The target is a DUF4440 domain-containing protein from Cyanobacteriota.

Target sequence: MENDSIEDLEETLQQAMLNSDLAVLDALIADDLVWTMHTGFVSNKESDLEAHRSGVFRFTKLEISDRQIHPFSDDCVVVTLKAEIEGMINAQEFSEVYRFTRVWLQRNNRWQIAAGHVSQIVPLDSQS

Starting nanobody, numbered sequentially along the chain: QLQLQESGPGLVKPSETLSLTCTVSGGSITDIYFMWGWIRQPPGKGLEWIGHIQAGYFTQYNPSLENRVTISVDTSKNQFSLKLSSVTAADTAVYYCARWPVFLFRRGLLKPDYRGQGTLVTVSS

Predicted starting complex, target first:
Amino acid sequence: MENDSIEDLEETLQQAMLNSDLAVLDALIADDLVWTMHTGFVSNKESDLEAHRSGVFRFTKLEISDRQIHPFSDDCVVVTLKAEIEGMINAQEFSEVYRFTRVWLQRNNRWQIAAGHVSQIVPLDSQS
Amino acid sequence: QLQLQESGPGLVKPSETLSLTCTVSGGSITDIYFMWGWIRQPPGKGLEWIGHIQAGYFTQYNPSLENRVTISVDTSKNQFSLKLSSVTAADTAVYYCARWPVFLFRRGLLKPDYRGQGTLVTVSS
Repeated sequence: MENDSIEDLEETLQQAMLNSDLAVLDALIADDLVWTMHTGFVSNKESDLEAHRSGVFRFTKLEISDRQIHPFSDDCVVVTLKAEIEGMINAQEFSEVYRFTRVWLQRNNRWQIAAGHVSQIVPLDSQS
Repeated sequence: QLQLQESGPGLVKPSETLSLTCTVSGGSITDIYFMWGWIRQPPGKGLEWIGHIQAGYFTQYNPSLENRVTISVDTSKNQFSLKLSSVTAADTAVYYCARWPVFLFRRGLLKPDYRGQGTLVTVSS
């Protein structure tokens, strides 16, 4: 039951990212989000939403694998997963593989992403 | 269409500061999904990454240069700049301003998706 709830939220997030659904992203992301990008830059909710709003990049594929759900408390769940992400940046295609860690917190009977980190997985033979 | 154009003096005296500006059209230099920065090519040598800036303030520099380099932004002009202090003849190179998309960052610091035409800066004597 607890895992089903977080699993459903993760699936909703995946579809919202694919569709750039700002209303759903705004609902699932905490106003105090702390998000570390794979470049080392620490971002926030407003900057994350603006990337979707601007339309500069679009996801065309988000394939999730190796998802693990780690309940730390009744109000804190950590999710790790591997994501194959394809998309467009200024009409240029990209395809990269990432490892995500997301921290879900329940506050006021509502689960939101409050923190996360992404790192990039680069295979040895990643050219061509 | 995105365009990047370098400007600045082509001749700098030893011990002085090299100063270049990159003017960007067709894109915002504060978009967090791109880094903006500089690479250079000394005569007869390969490309060297100097550094970049993300979100208008988050900088990373080549460790070999970090004590002498500053990259900064003028958001009102959509420009970013390079200052390299205490130059020597070894700093003579063609300097390019460039952009890196964050999703392709790990593909290599010498593989920006856009760069300018380059400007030769000579450090005399």

All structures described here are computed models, and the binding outcomes drawn from them are predictions rather than measurements.

The first design carries A55→V in the binder's CDR2, where the alanine rests against F41 on a strand of the target. Relative to the starting nanobody, the substitution is likely to be highly detrimental to binding. The variant cannot be placed reliably on the target, which suggests that there is too little room beside F41 for a branched side chain. The starting nanobody remains the working design.

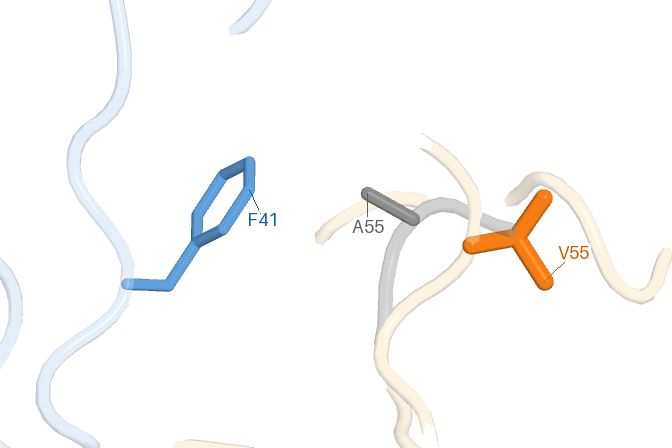
A55→V laid onto the earlier pose, with the old side chain in gray, the new one in orange and target F41 in blue. Each close-up shows one of several predicted models, with close polar atoms joined by dashes; the discussion ignores those that don't recur across predictions.

F58→G removes a CDR2 ring that lies over target G40 and F41. Per the model, this probably impairs recognition of the target severely, and the substitution is set aside. No dependable binding geometry emerges. Because target G40 has no side chain, a large, flat binder residue may be needed to cover the exposed backbone and reach the neighbouring ring.

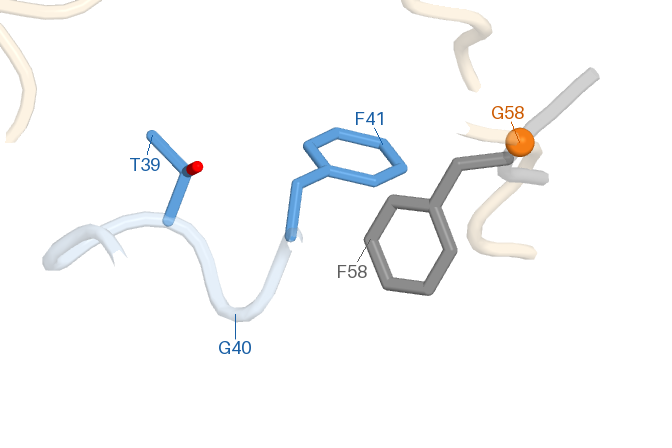
F58→G beside target T39, G40 and F41.

The next design combines F58→S, at the same site, with V102→H in CDR3. The valine touches target M37, H38 and T39, and its backbone forms a hydrogen bond to H38. Under the pair, predicted affinity goes down sharply, and neither is kept. The model settles on no convincing complex. Serine, like glycine, cannot replace the surface of a ring, which could account for the loss alone, so the effect of the histidine remains unknown.

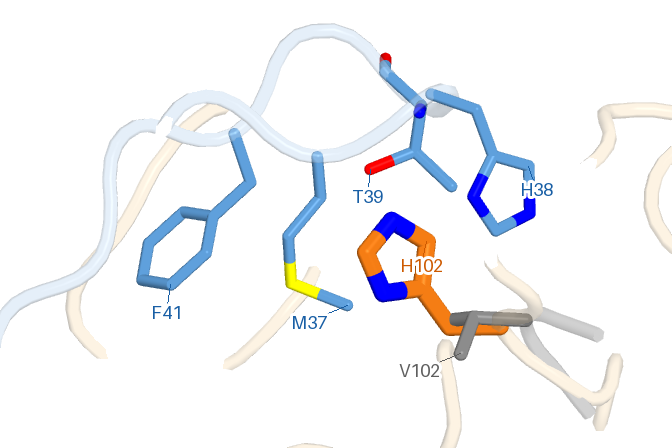
V102→H laid onto the earlier pose, with target M37, H38, T39 and F41.

I32→L and R107→K are both conservative substitutions. In CDR1, I32 contacts target F41 and S47, while in CDR3, R107 forms a salt bridge with target E96 and a hydrogen bond to the backbone of S95. Together they are likely to be neutral for binding, and the working design is unchanged. Leucine retains the isoleucine's partners and adds target M37, whereas lysine keeps the salt bridge but loses the hydrogen bond. Binder M35 also parts from target T39. Preserving hydrophobicity at one site and charge at the other appears sufficient, although opposing effects could be cancelling.

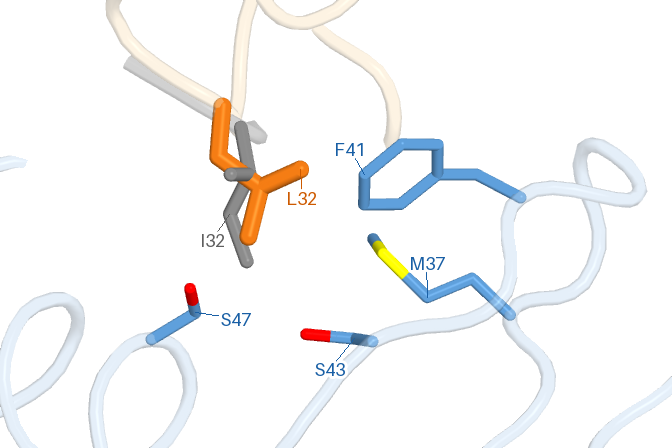
I32→L among target M37, F41, S43 and S47.

A55→G removes the binder methyl group that meets target F41. Per the model, this probably enhances recognition, and the variant becomes the working design. Glycine only grazes F41, and CDR3 gives up the backbone hydrogen bond from F103 to target Y98, along with the contacts of L104 with target E96 and of F105 with target T39. The contacts therefore do not explain the gain. Taken with the valine result, it suggests that less bulk, or a more flexible backbone, lets CDR2 settle more comfortably around F41.

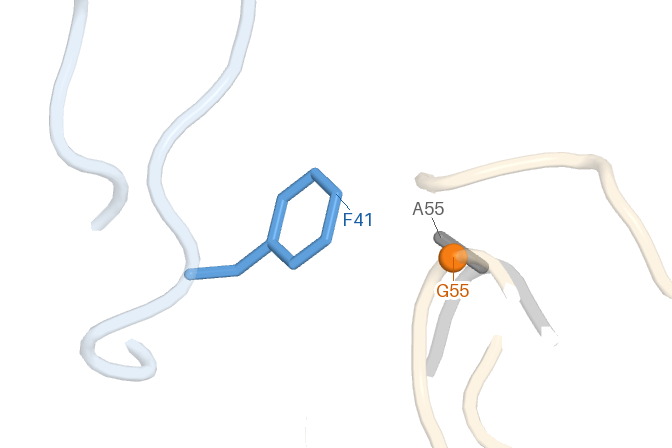
A55→G next to target F41.

Y57→R replaces a CDR2 tyrosine that, in the working design, leans on target F41 and hydrogen-bonds to the backbone of V42. Under this substitution, predicted affinity holds roughly steady, and the tyrosine stays. Arginine reproduces both interactions, presumably because it too can lie along an aromatic ring while offering hydrogen-bond donors.

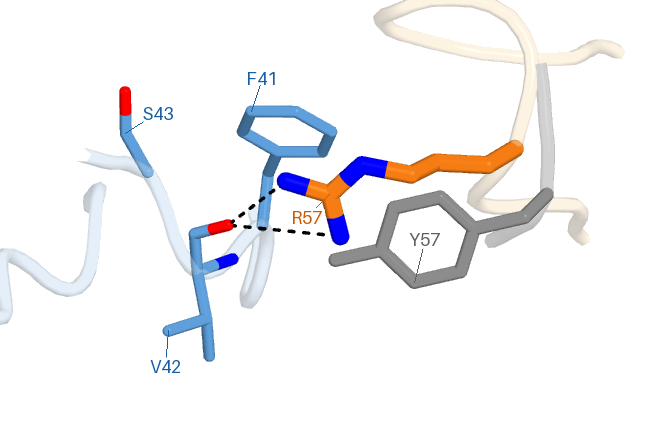
Y57→R with target F41, V42 and S43.

In CDR1, F34→S puts a small polar residue in place of a ring that contacts target V56 and I89. Relative to the working design, this is likely to be detrimental to binding, and it is not adopted. Serine loses V56 and scarcely reaches I89. Elsewhere, binder F105 regains target T39, binder R107 forms a salt bridge with target E96, and binder D113 meets target Q92. These additions apparently cannot make up for uncovering the target's aliphatic loop residues.

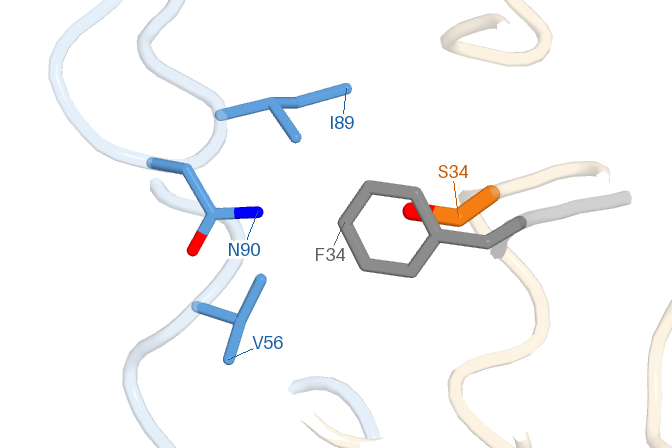
F34→S near target V56, I89 and N90.

P101→D alters a CDR3 proline that sits against target I89. Per the model, recognition is probably much impaired, so the proline is retained. No trustworthy arrangement of the complex is found. A carboxylate beside isoleucine would be costly to desolvate, and the loss of proline may also loosen the loop that presents the next few binder residues.

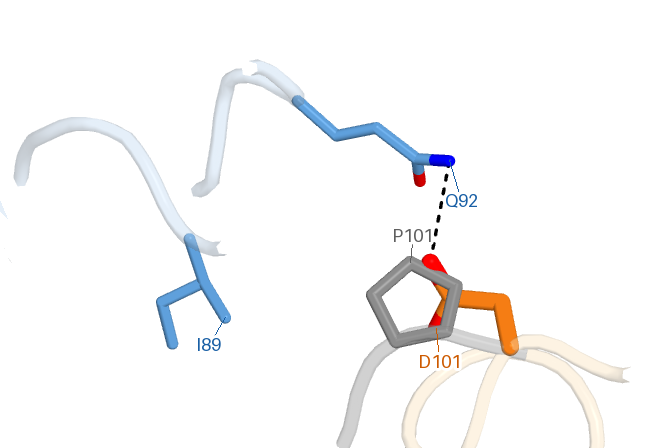
P101→D with target I89 and Q92.

I32→N introduces an amide where the binder's isoleucine touches target F41 and S47. Computed affinity stays about level, and the working design stands. Asparagine keeps both partners and adds a hydrogen bond to S47. In CDR3, F105 gains target T39 and R107 gains a salt bridge to target E96, while L104 loses target F94 and R106 loses target V122. Together with the earlier leucine variant, this suggests that position 32 accepts medium-sized residues of either polarity, as befits a site bordered by both a ring and a hydroxyl.

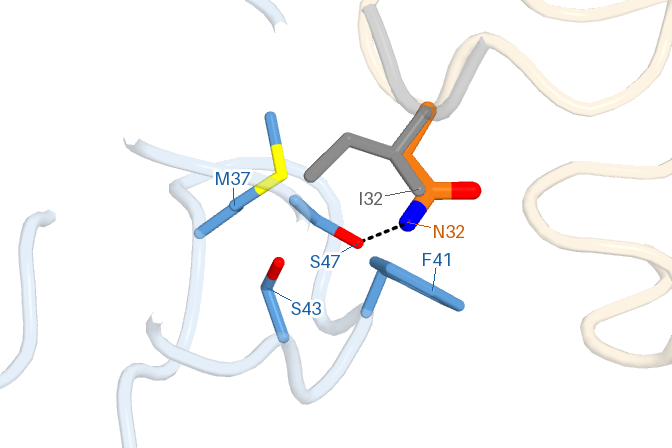
I32→N among target M37, F41, S43 and S47.

Q54→V exchanges a CDR2 glutamine that hydrogen-bonds to target T39 and lies alongside F41. The substitution is likely to be very harmful to binding and is not carried forward. The model yields no reliable placement for this variant. Valine cannot form the side-chain hydrogen bond and branches close to the backbone, so lost polarity, poor fit or both may be responsible.

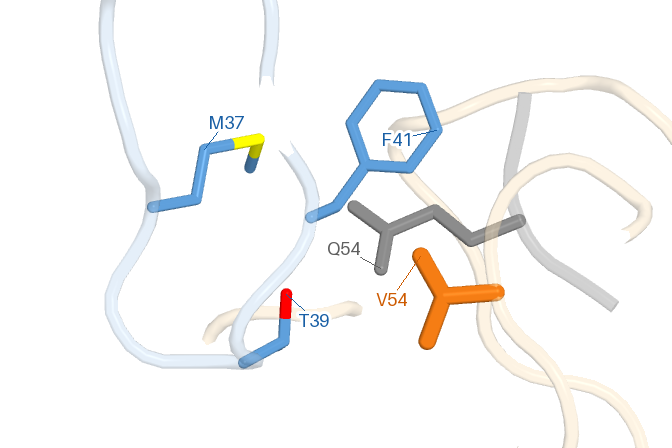
Q54→V beside target M37, T39 and F41.

Another design pairs D31→F in CDR1 with F105→L in CDR3. The aspartate only brushes target V56, and F105 has no persistent partner in the working design. Per the model, the pair probably enhances recognition greatly, and both substitutions join G55 in the working design. The new F31 lies against A51 and S54 of a target helix and the nearby V56, while L105 makes only glancing contact with target H38 and T39. Binder I32 also gains target M37, binder R99 hydrogen-bonds to target N90, and binder R106 reaches target E96. Replacing a charge with a ring that covers small, mostly nonpolar side chains is a plausible source of the gain, but neither substitution is tested alone, so the credit belongs to the pair.

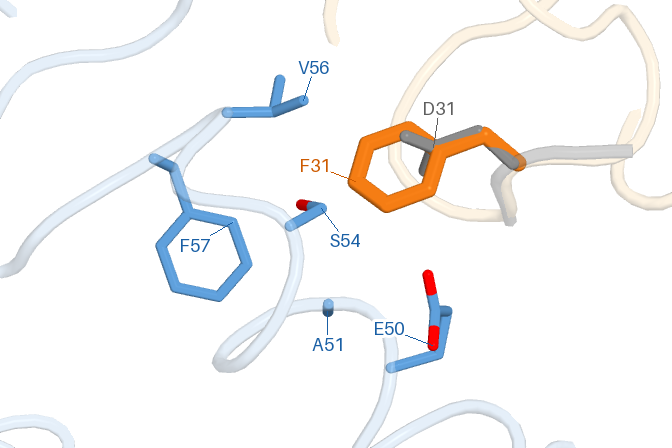
D31→F with target E50, A51, S54, V56 and F57.

F103→G and D113→K both fall in CDR3. F103 nestles among target H38, F57, F59 and F94, and D113 touches and hydrogen-bonds to target Q92. Under these substitutions, expected affinity falls steeply, and both are discarded. The complex can no longer be modelled with confidence. Emptying an aromatic pocket would probably be costly, although the charge reversal beside Q92 may contribute as well.

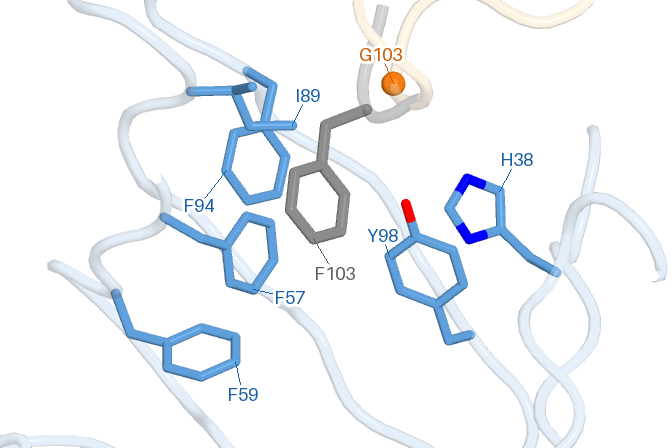
F103→G amid target H38, F57, F59, I89, F94 and Y98.

F34→L and F103→T replace two binder rings with smaller side chains. F34 now contacts target V56, I89 and N90, while F103 occupies the aromatic pocket just described. Relative to the working design, the combination is likely to be strongly detrimental to binding, and both phenylalanines are kept. L34 finds no lasting partner, and T103 merely skims target I89. Binder R99, L104 and R106 also lose their interactions with target N90, Q92 and E96, respectively. The two effects cannot be separated, but every design lacking either ring fares worse, which suggests that these sites need the reach and breadth of an aromatic group.

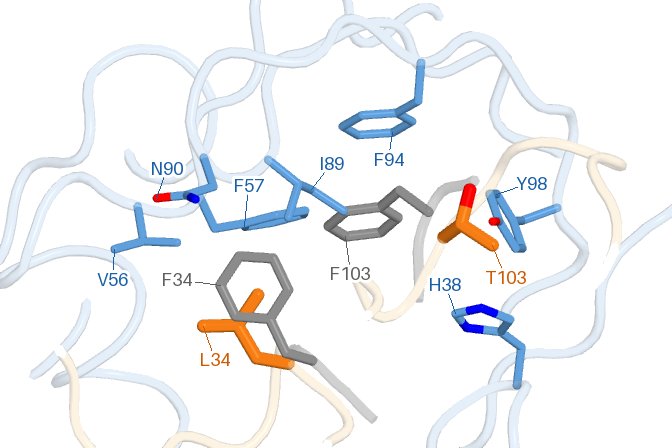
F103→T and F34→L with target H38, V56, F57, I89, N90, F94 and Y98.

L105→V shortens the CDR3 residue that lightly touches target H38 and T39. Per the model, this probably impairs recognition severely, and leucine remains. Valine makes no stable contact with the target. Binder F103 gains target I89 but loses F59, binder I32 loses target M37, and the hydrogen bond from binder R99 to target N90 disappears. The leucine's own slight contacts hardly explain so large an effect. Unlike leucine and phenylalanine, valine branches at the β-carbon, and it may reshape the loop enough to shift F103 in its pocket.

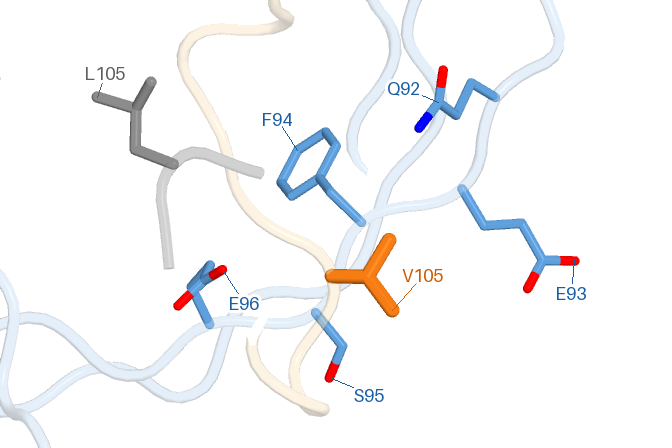
L105→V, with the old binder laid onto the new pose, near target Q92, E93, F94, S95 and E96.

Y57→R is made again in the present background, where the binder's tyrosine contacts only target F41. Predicted affinity is essentially unchanged, and the substitution is not taken up. Arginine keeps the F41 contact and adds a hydrogen bond to the backbone of target V42. That bond appears to bring little net benefit, perhaps because it replaces similar bonds to water.

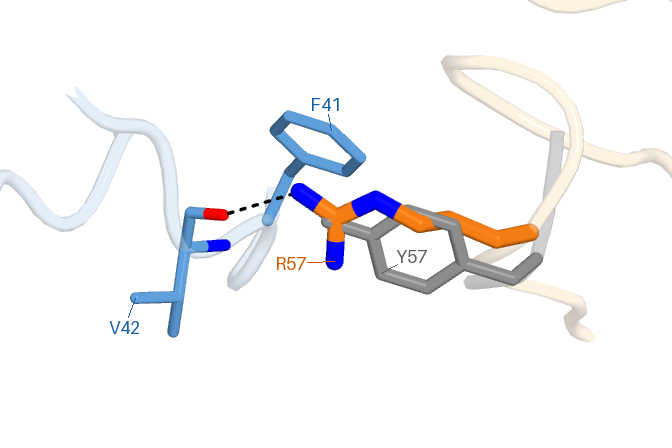
Y57→R beside target F41 and V42.

The best design of the series carries D31→F, A55→G and F105→L. Its interface is modelled with confidence, and it is predicted to bind far better than the starting nanobody.

Its sequence is: QLQLQESGPGLVKPSETLSLTCTVSGGSITFIYFMWGWIRQPPGKGLEWIGHIQGGYFTQYNPSLENRVTISVDTSKNQFSLKLSSVTAADTAVYYCARWPVFLLRRGLLKPDYRGQGTLVTVSS

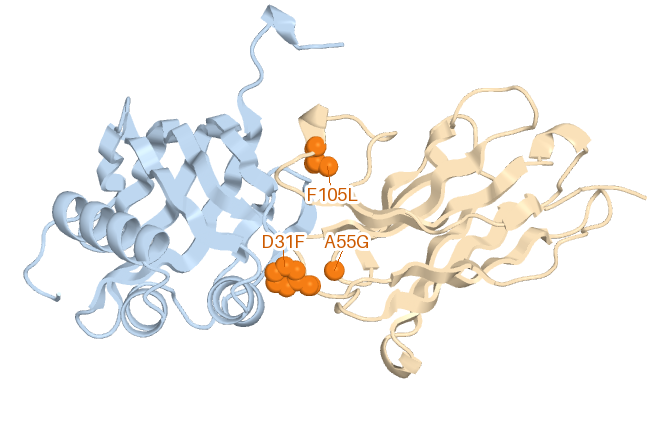
The whole final complex, with the target in pale blue, the binder in pale orange and the side chains that differ from the start as orange spheres.

The predictions favor a binder that covers the target's nonpolar patches with aromatic rings. In CDR1, F31 lies over target A51, S54 and V56, Y33 meets target M37, A51 and F57, and F34 spans target V56, I89 and N90. In CDR3, F103 fills the pocket formed by target H38, F57, F59 and F94, supported by P101 against target I89 and by V102, whose backbone bonds to target H38. Around target F41, CDR2 does best with a hydrogen-bonding glutamine at 54, glycine at 55 and a ring at 58. Polar links from binder R99 to target N90, from binder R106 to target E96, and from binder R107 and D113 to target Q92 complete the interface, although their individual worth is untested.

The models leave some freedom at binder position 32, which tolerates leucine or asparagine, at 57, which tolerates arginine, and, in the starting background, at 107, which tolerates lysine. They favor leucine at 105 in company with F31, and they disfavor valine at 54, 55 or 105, aspartate in place of P101, and smaller residues in place of the rings at 34, 58 and 103.